Engineer: The target is the putative C-type lectin protein FPV003/FPV258 from Avipoxvirus.

Target sequence: MKSLILIAMLLMLDCANSLNCRGPYTSYNNKCIWVNRLDKMHHKKTYSEASTTCLITFPMGTLARRSLIDNEKDMKFISKFGMGQSLWIRDDKKPEVGKCAYTDGKTFGFSPCNATYGFVCID

Starting nanobody, numbered sequentially along its chain: EVQLVESGGGLVQPGGSLRLSCAASGFTFSKHYISWVRQAPGKGLEWVATISYDSSYIDYVDSVKGRFTISRDNAKKSLYLQMNSLRAEDTAVYYCAKAHDRDPGGFYRGQGTLVTVSS

The predicted pose of the binder on its target:
């Protein structure tokens, strides 16, 4: 591959083509996105725990808003990396009291906020 | 190994002030972002504020902006939260929190310190 110097120069000159994501975040579709991996080390969390985790993990992010990820590319990415499981997100609209938004990478829904799911953070 | 110990909570009237402290040990404090989170009775955790290792980046949840000030002293391995103009909705157990280094889905916190704001 090209030298590290060339790669560093390209990142400094053209952030629009590739984001330099830090920590657990992966560059995809012009976003730094973190899908909580659902392997043996999966840590299911309530909505508030998931939201807090995004905010206290470096770099500081938030649960992904539905409007940011409700497109074919992002939903396929989320479905693949979330392995089709339910993941906490934020909805742009106010949900019912005690209900919180989630996605499985194919659809969007609402569940009791004390259910335990994975989650999606955006930086 | 990692230890975080909160102190400075208590009972205070609306409009009053408190200063919370967090003593850290078991990790290189000066190389980590540290946060305050809180949990009100019957509610989930709420993020309050975050400060970078050199204090160059600071952010707060909107409900406390202008009233709370986060700070740190790297030499003393300590984190602080100055809380002014306290309101009843600030009643909660306050924790300092540090994300895990190798498992970013988890975080450390202490036992917490209770702040009660009663009219």
């Amino acid at each position: 591959m090209k030298s590290l110097i060339l790669i560093a120069m390209l990142l400094m000159l053209d952030c629009a083509n590739s984001l330099n994501c830090r920590g657990p975040y992966t560059s995809y579709n012009n976003k730094c996105i973190w899908v909580n991996r659902l392997d043996k080390m999966h840590h299911k969390k309530t909505y508030s725990e998931a939201s807090t985790t995004c905010l206290i993990t470096f770099p500081m992010g938030t649960l992904a808003r539905r409007s940011l990820i409700d497109n074919e590319k992002d939903m396929k990415f989320i479905s693949k990396f979330g392995m089709g499981q339910s993941l906490w997100i934020r909805d742009d609209k106010k949900p019912e009291v005690g209900k919180c938004a989630y996605t499985d990478g194919k659809t969007f829904g609402f569940s009791p906020c004390n259910a335990t799911y994975g989650f999606v953070c955006i930086d | 190994e990692v230890q975080l110990v909160e102190s400075g909570g208590g009972l205070v009237q609306p409009g009053g002030s408190l200063r919370l402290s967090c003593a850290a040990s078991g990790f290189t404090f000066s190389k980590h972002y540290i946060s305050w989170v809180r949990q009100a009775p019957g509610k989930g955790l709420e993020w309050v504020a975050t400060i970078s290792y050199d204090s160059s980046y600071i952010d707060y949840v909107d409900s406390v902006k202008g009233r709370f000030t986060i700070s740190r002293d790297n030499a003393k391995k300590s984190l602080y939260l100055q809380m002014n103009s306290l309101r009843a909705e600030d009643t909660a157990v306050y924790y300092c929190a540090k994300a895990h280094d190798r498992d970013p889905g988890g975080f450390y916190r202490g036992q917490g310190t209770l702040v009660t704001v009663s009219s």

Analyst: All structures and binding effects here are model predictions, so experiments might show something different.

Engineer: The first trial makes Y33->R in the binder's CDR1 and T50->L in CDR2. Y33 rests against target F58, and T50 against target M60. What happens?

Analyst: The pair is predicted to weaken binding greatly. The variant has no reliable pose, so contacts cannot explain the loss, though a charged arginine may suit this nonpolar patch poorly.

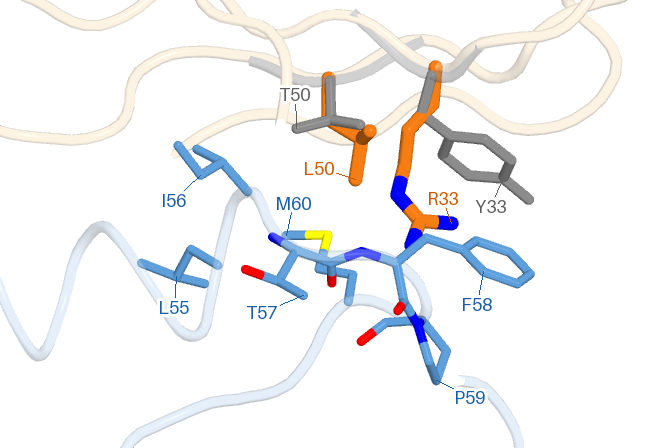
Y33->R and T50->L are overlaid on the earlier pose near target F58 and M60, with old side chains gray, new ones orange and target residues blue. The close-ups each come from a single predicted structure, whose polar contacts are dashed; only those that persist from model to model count as bonds in the text.

Engineer: What about D103->L and G105->Q in CDR3? D103 hydrogen-bonds to target H43, and G105 has a backbone hydrogen bond to target K45.

Analyst: The calculation disfavors them, and the placement is uncertain. Leucine cannot make aspartate's side-chain hydrogen bond, and glutamine may be too long.

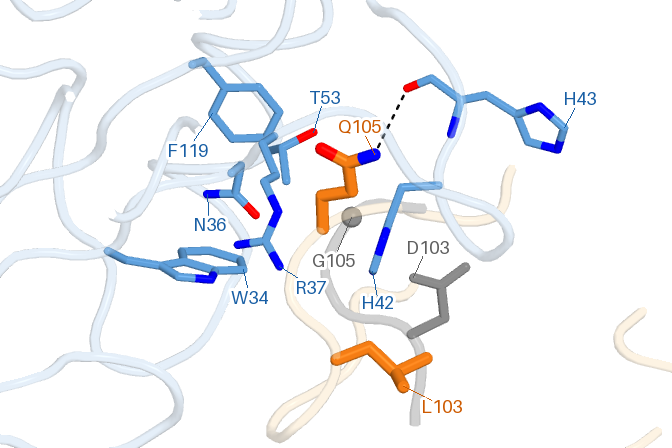
D103->L and G105->Q appear with target W34, H42 and H43.

Engineer: And S56->K with G105->D? Binder S56, in CDR2, has no consistent contact, while G105 has that bond to target K45.

Analyst: This variant is less likely to bind, by the model. No dependable pose emerges, but placing a carboxylate near target W34 could carry a cost for shedding water.

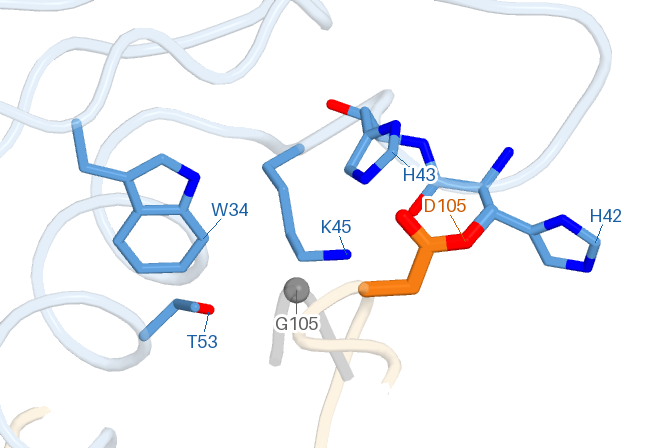
G105->D is shown beside target W34 and K45.

Engineer: How do A97->L and F107->S fare in CDR3? A97 grazes target I56, and F107 lies against it.

Analyst: They are computed to be highly unfavorable. The new contacts are unresolved, but serine presumably gives up the ring's nonpolar cover over I56, and leucine may crowd it.

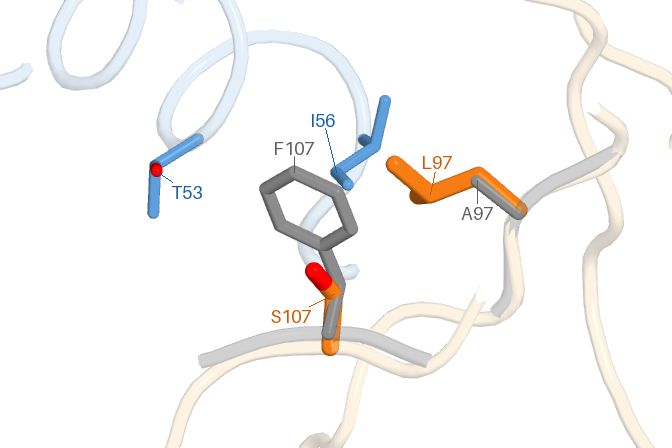
A97->L and F107->S are overlaid on the earlier pose by target T53 and I56.

Engineer: Take Y53->E in CDR2 and G106->K in CDR3. Binder Y53 has no stable partner, and G106 only brushes target K45.

Analyst: Binding is predicted to weaken, with no clear pose. The new lysine might repel target K45, although the glutamate could also contribute.

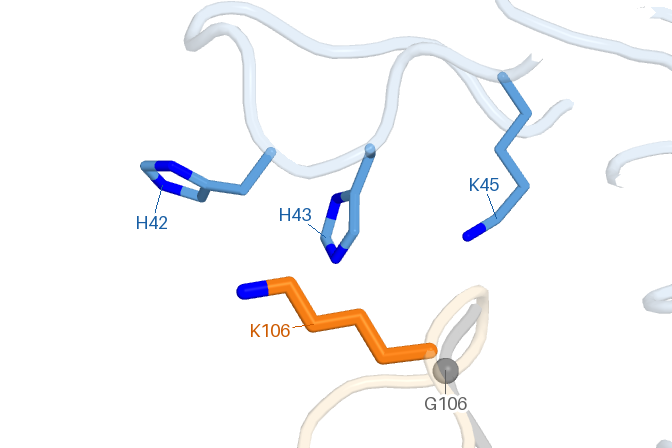
G106->K appears near target H42, H43 and K45.

Engineer: What of A99->F with G105->D? A99, in CDR3, lightly touches target I56 and T57, and G105 bonds to target K45.

Analyst: The calculation strongly disfavors this pair and leaves its geometry unsettled. The loss exceeds that of the earlier G105->D trial, hinting that phenylalanine lacks room.

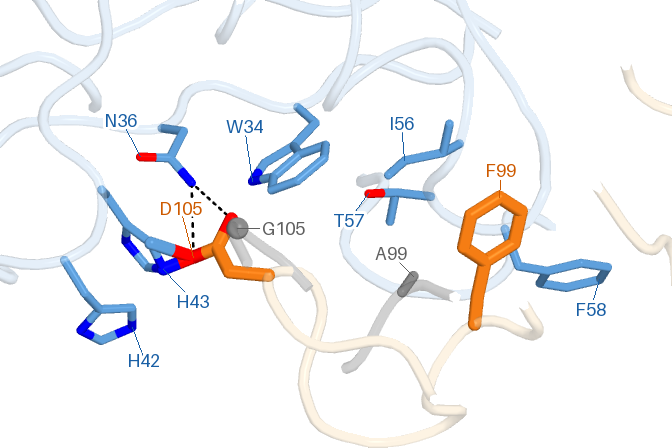
A99->F and G105->D are drawn with target W34, I56 and T57.

Engineer: Suppose the mutations are Y33->I and A97->I. Y33 leans on target F58, and A97 just reaches target I56.

Analyst: By the model, binding becomes much less likely. There is no trustworthy pose, but both enlargements of A97 accompany large losses, which suggests a tight space.

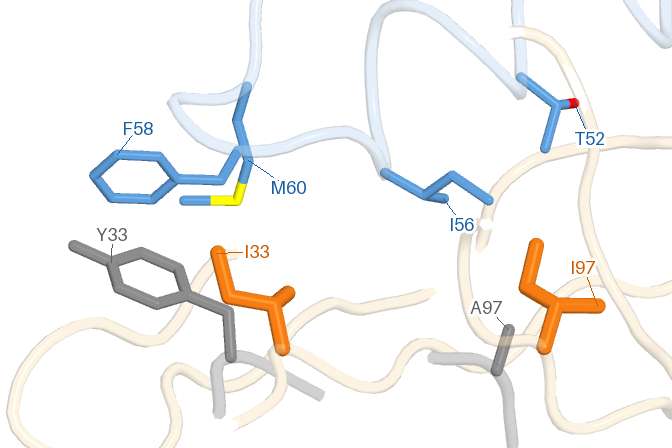
Y33->I and A97->I appear with target I56 and F58.

Engineer: And A99->L with G105->D? Again, the alanine skims target I56 and T57, and the glycine bonds to target K45.

Analyst: That is computed to be very unfavorable, and the contacts are undetermined. Leucine may overfill the site as phenylalanine might, though neither is separated from the aspartate.

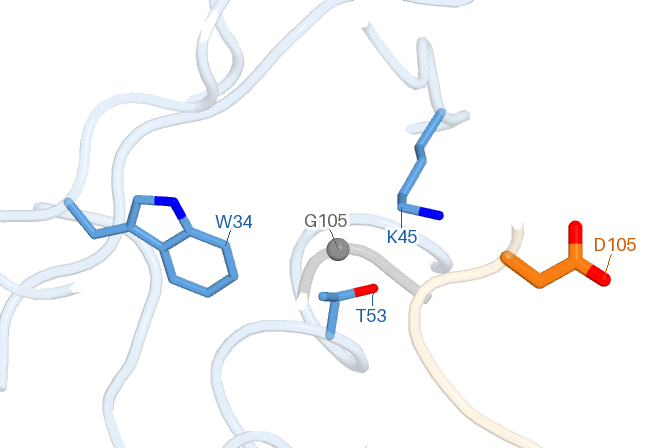
G105->D is overlaid on the earlier pose near target W34, K45 and T53.

Engineer: How about I34->M in CDR1 with G106->K? Binder I34 makes no lasting contact, and G106 sits at the edge of target K45.

Analyst: The pair is disfavored by the calculation, so the starting design remains the running best. Without a firm pose, repulsion between the lysines is again only a possibility.

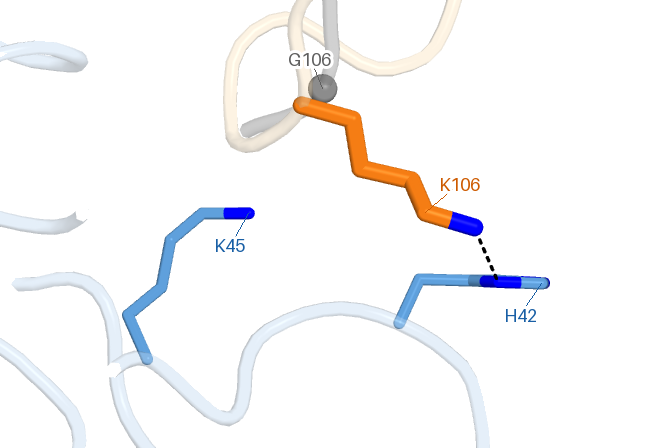
G106->K is shown with target H42 and K45.

Engineer: Consider D59->S in CDR2 and H100->D in CDR3. D59 grazes target M60, and H100 has no regular target partner.

Analyst: Together they are predicted to strengthen binding, and both enter the running best. Binder S59 still only grazes M60 and D100 has no steady contact, but binder Y33 now also meets M60. A subtle repositioning may help, though the mutated residues' own contacts do not explain the gain.

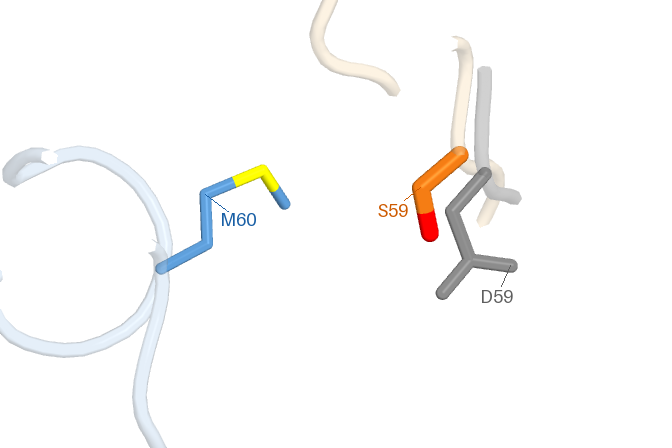
D59->S appears beside target M60.

Engineer: From that design, what do T50->R and G105->L do? T50 sits against target M60, and G105 bonds to target K45.

Analyst: They make the nanobody far less likely to bind, by the model. No convincing pose results, but both add bulk where small residues fit, and arginine may bring charge against the methionine.

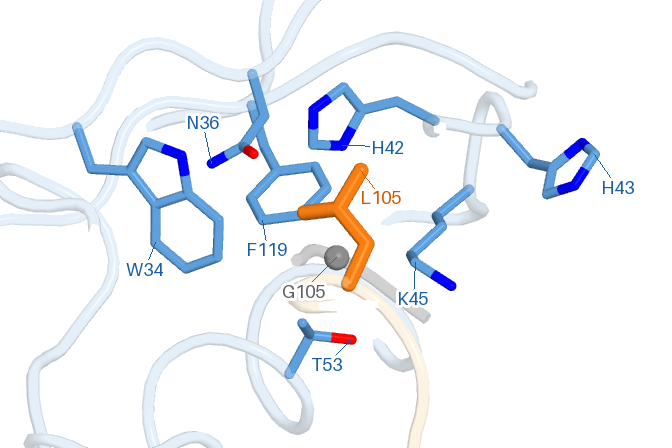
G105->L is drawn among target W34, K45 and F119.

Engineer: What about G105->S and G106->Y? G105 has its backbone bond to target K45, while G106 brushes target H43 and K45.

Analyst: The calculation favors them, and both join the running best. S105 keeps the backbone bond and nestles against target W34 and F119. Y106 lies on target H43, and binder F107 gains contact with target T52. The pair probably fills space the glycines left empty and may stiffen the loop, but the credit cannot be divided.

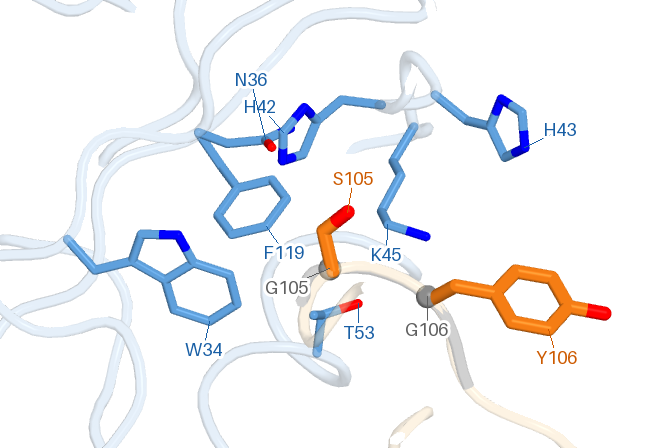
G105->S and G106->Y appear with target W34, H43, K45 and F119.

Engineer: And S105->R with F107->L? S105 touches target W34 and F119 and bonds to K45, while F107 covers target T52 and I56.

Analyst: Binding is predicted to weaken sharply. R105 keeps serine's contacts and reaches further across the target, touching N36, hydrogen-bonding to H43 and the R37 backbone, and forming a salt bridge with D39. L107 meets target T53 and I56, and binder P104 settles against target T57. These additions do not explain the loss. Perhaps confining and desolvating arginine costs more than its bonds repay, or leucine replaces the ring poorly.

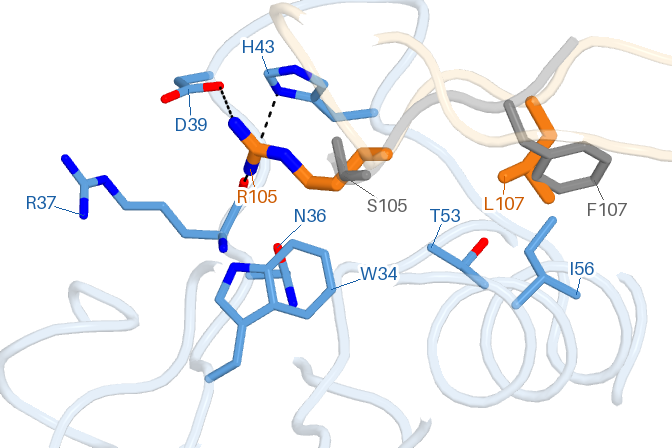
S105->R and F107->L are shown with target W34, R37, D39, H43 and I56.

Engineer: What follows from Y57->P and S59->D in CDR2? Y57 rests on target M60, which S59 touches only lightly.

Analyst: This is computed to be favorable and becomes the running best, restoring the original aspartate. Binder P57 has no persistent contact, but binder I58 and D59 now press against M60, and S105 gains a hydrogen bond to target H43. Proline may shape the backbone so that its neighbors fit better, though its effect is not isolated.

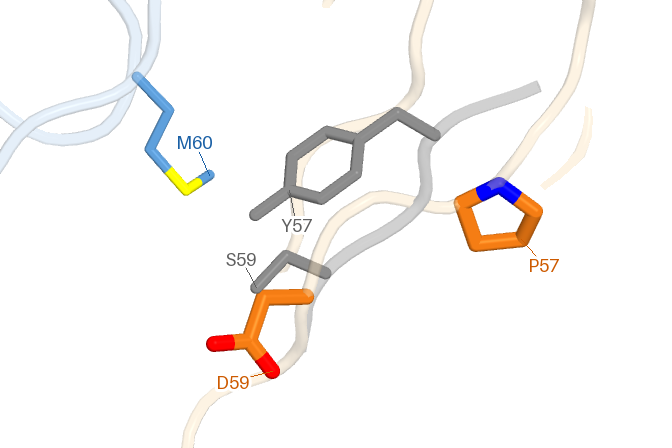
Y57->P and S59->D appear around target M60.

Engineer: How about Y33->T and S105->G? Y33 lies against target F58. S105 touches target W34 and H43, and bonds to H43 and K45.

Analyst: Predicted binding is essentially unchanged, so the running best stays. T33 only skims target I56 and F58, G105 keeps just the K45 backbone bond, and binder T50 loses a hydrogen bond to the backbone of target L55. The thinner contacts do not account for the tie, but the remaining interface may be enough to hold the pose.

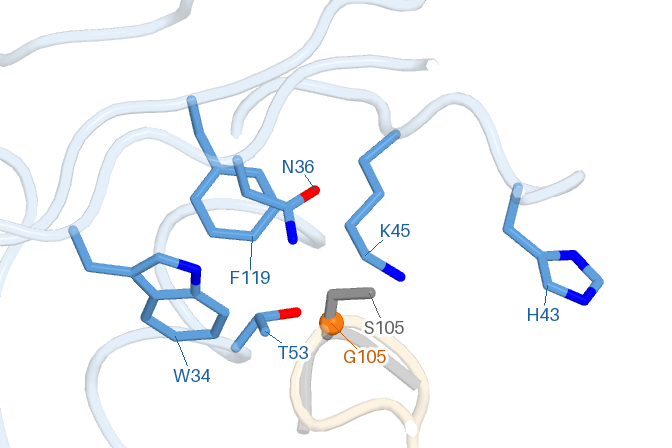
S105->G is drawn with target W34, H43 and K45.

Engineer: Which design is best overall?

Analyst: It carries Y57->P, H100->D, G105->S and G106->Y, has a confidently modelled interface, and is predicted to bind far better than the start.

Its sequence is: EVQLVESGGGLVQPGGSLRLSCAASGFTFSKHYISWVRQAPGKGLEWVATISYDSSPIDYVDSVKGRFTISRDNAKKSLYLQMNSLRAEDTAVYYCAKADDRDPSYFYRGQGTLVTVSS

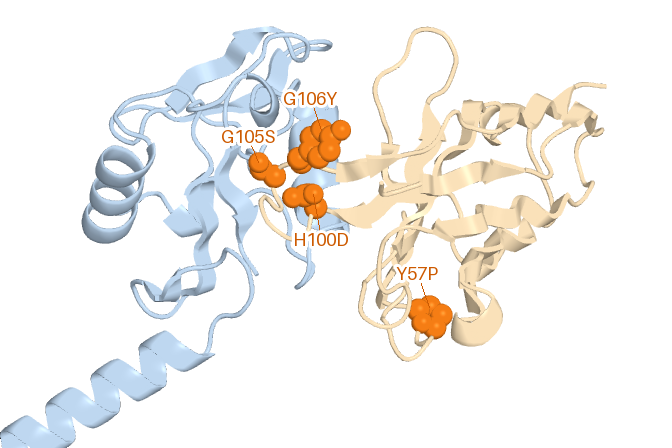
The whole complex shows the target in pale blue and the binder in pale orange, with side chains that differ from the start as orange spheres.

Engineer: What does this target want from a binder?

Analyst: The predictions favor largely nonpolar cover over target L55, I56, F58 and M60. Binder F107 and S35 meet I56, Y33 and Y53 meet F58, and W47, T50, I58 and D59 surround M60, with W47 and T50 also engaging L55. A ring appears preferred at binder 107, whereas threonine is tolerated at 33 in the improved design.

They also favor a close-fitting CDR3. D103 hydrogen-bonds to target H42 and H43, P104 rests on target P24 and W34, and aromatic Y106 ends up against target H42. Serine or glycine suits position 105, keeping the backbone bond to target K45. Framework L45 adds a backbone bond to target S48.

Since mutations come in pairs, the cautions are inferences. The predictions argue against bulk at binder 50, 97 and 99, large or charged residues at 105, lysine at 106, and giving up D103 or F107.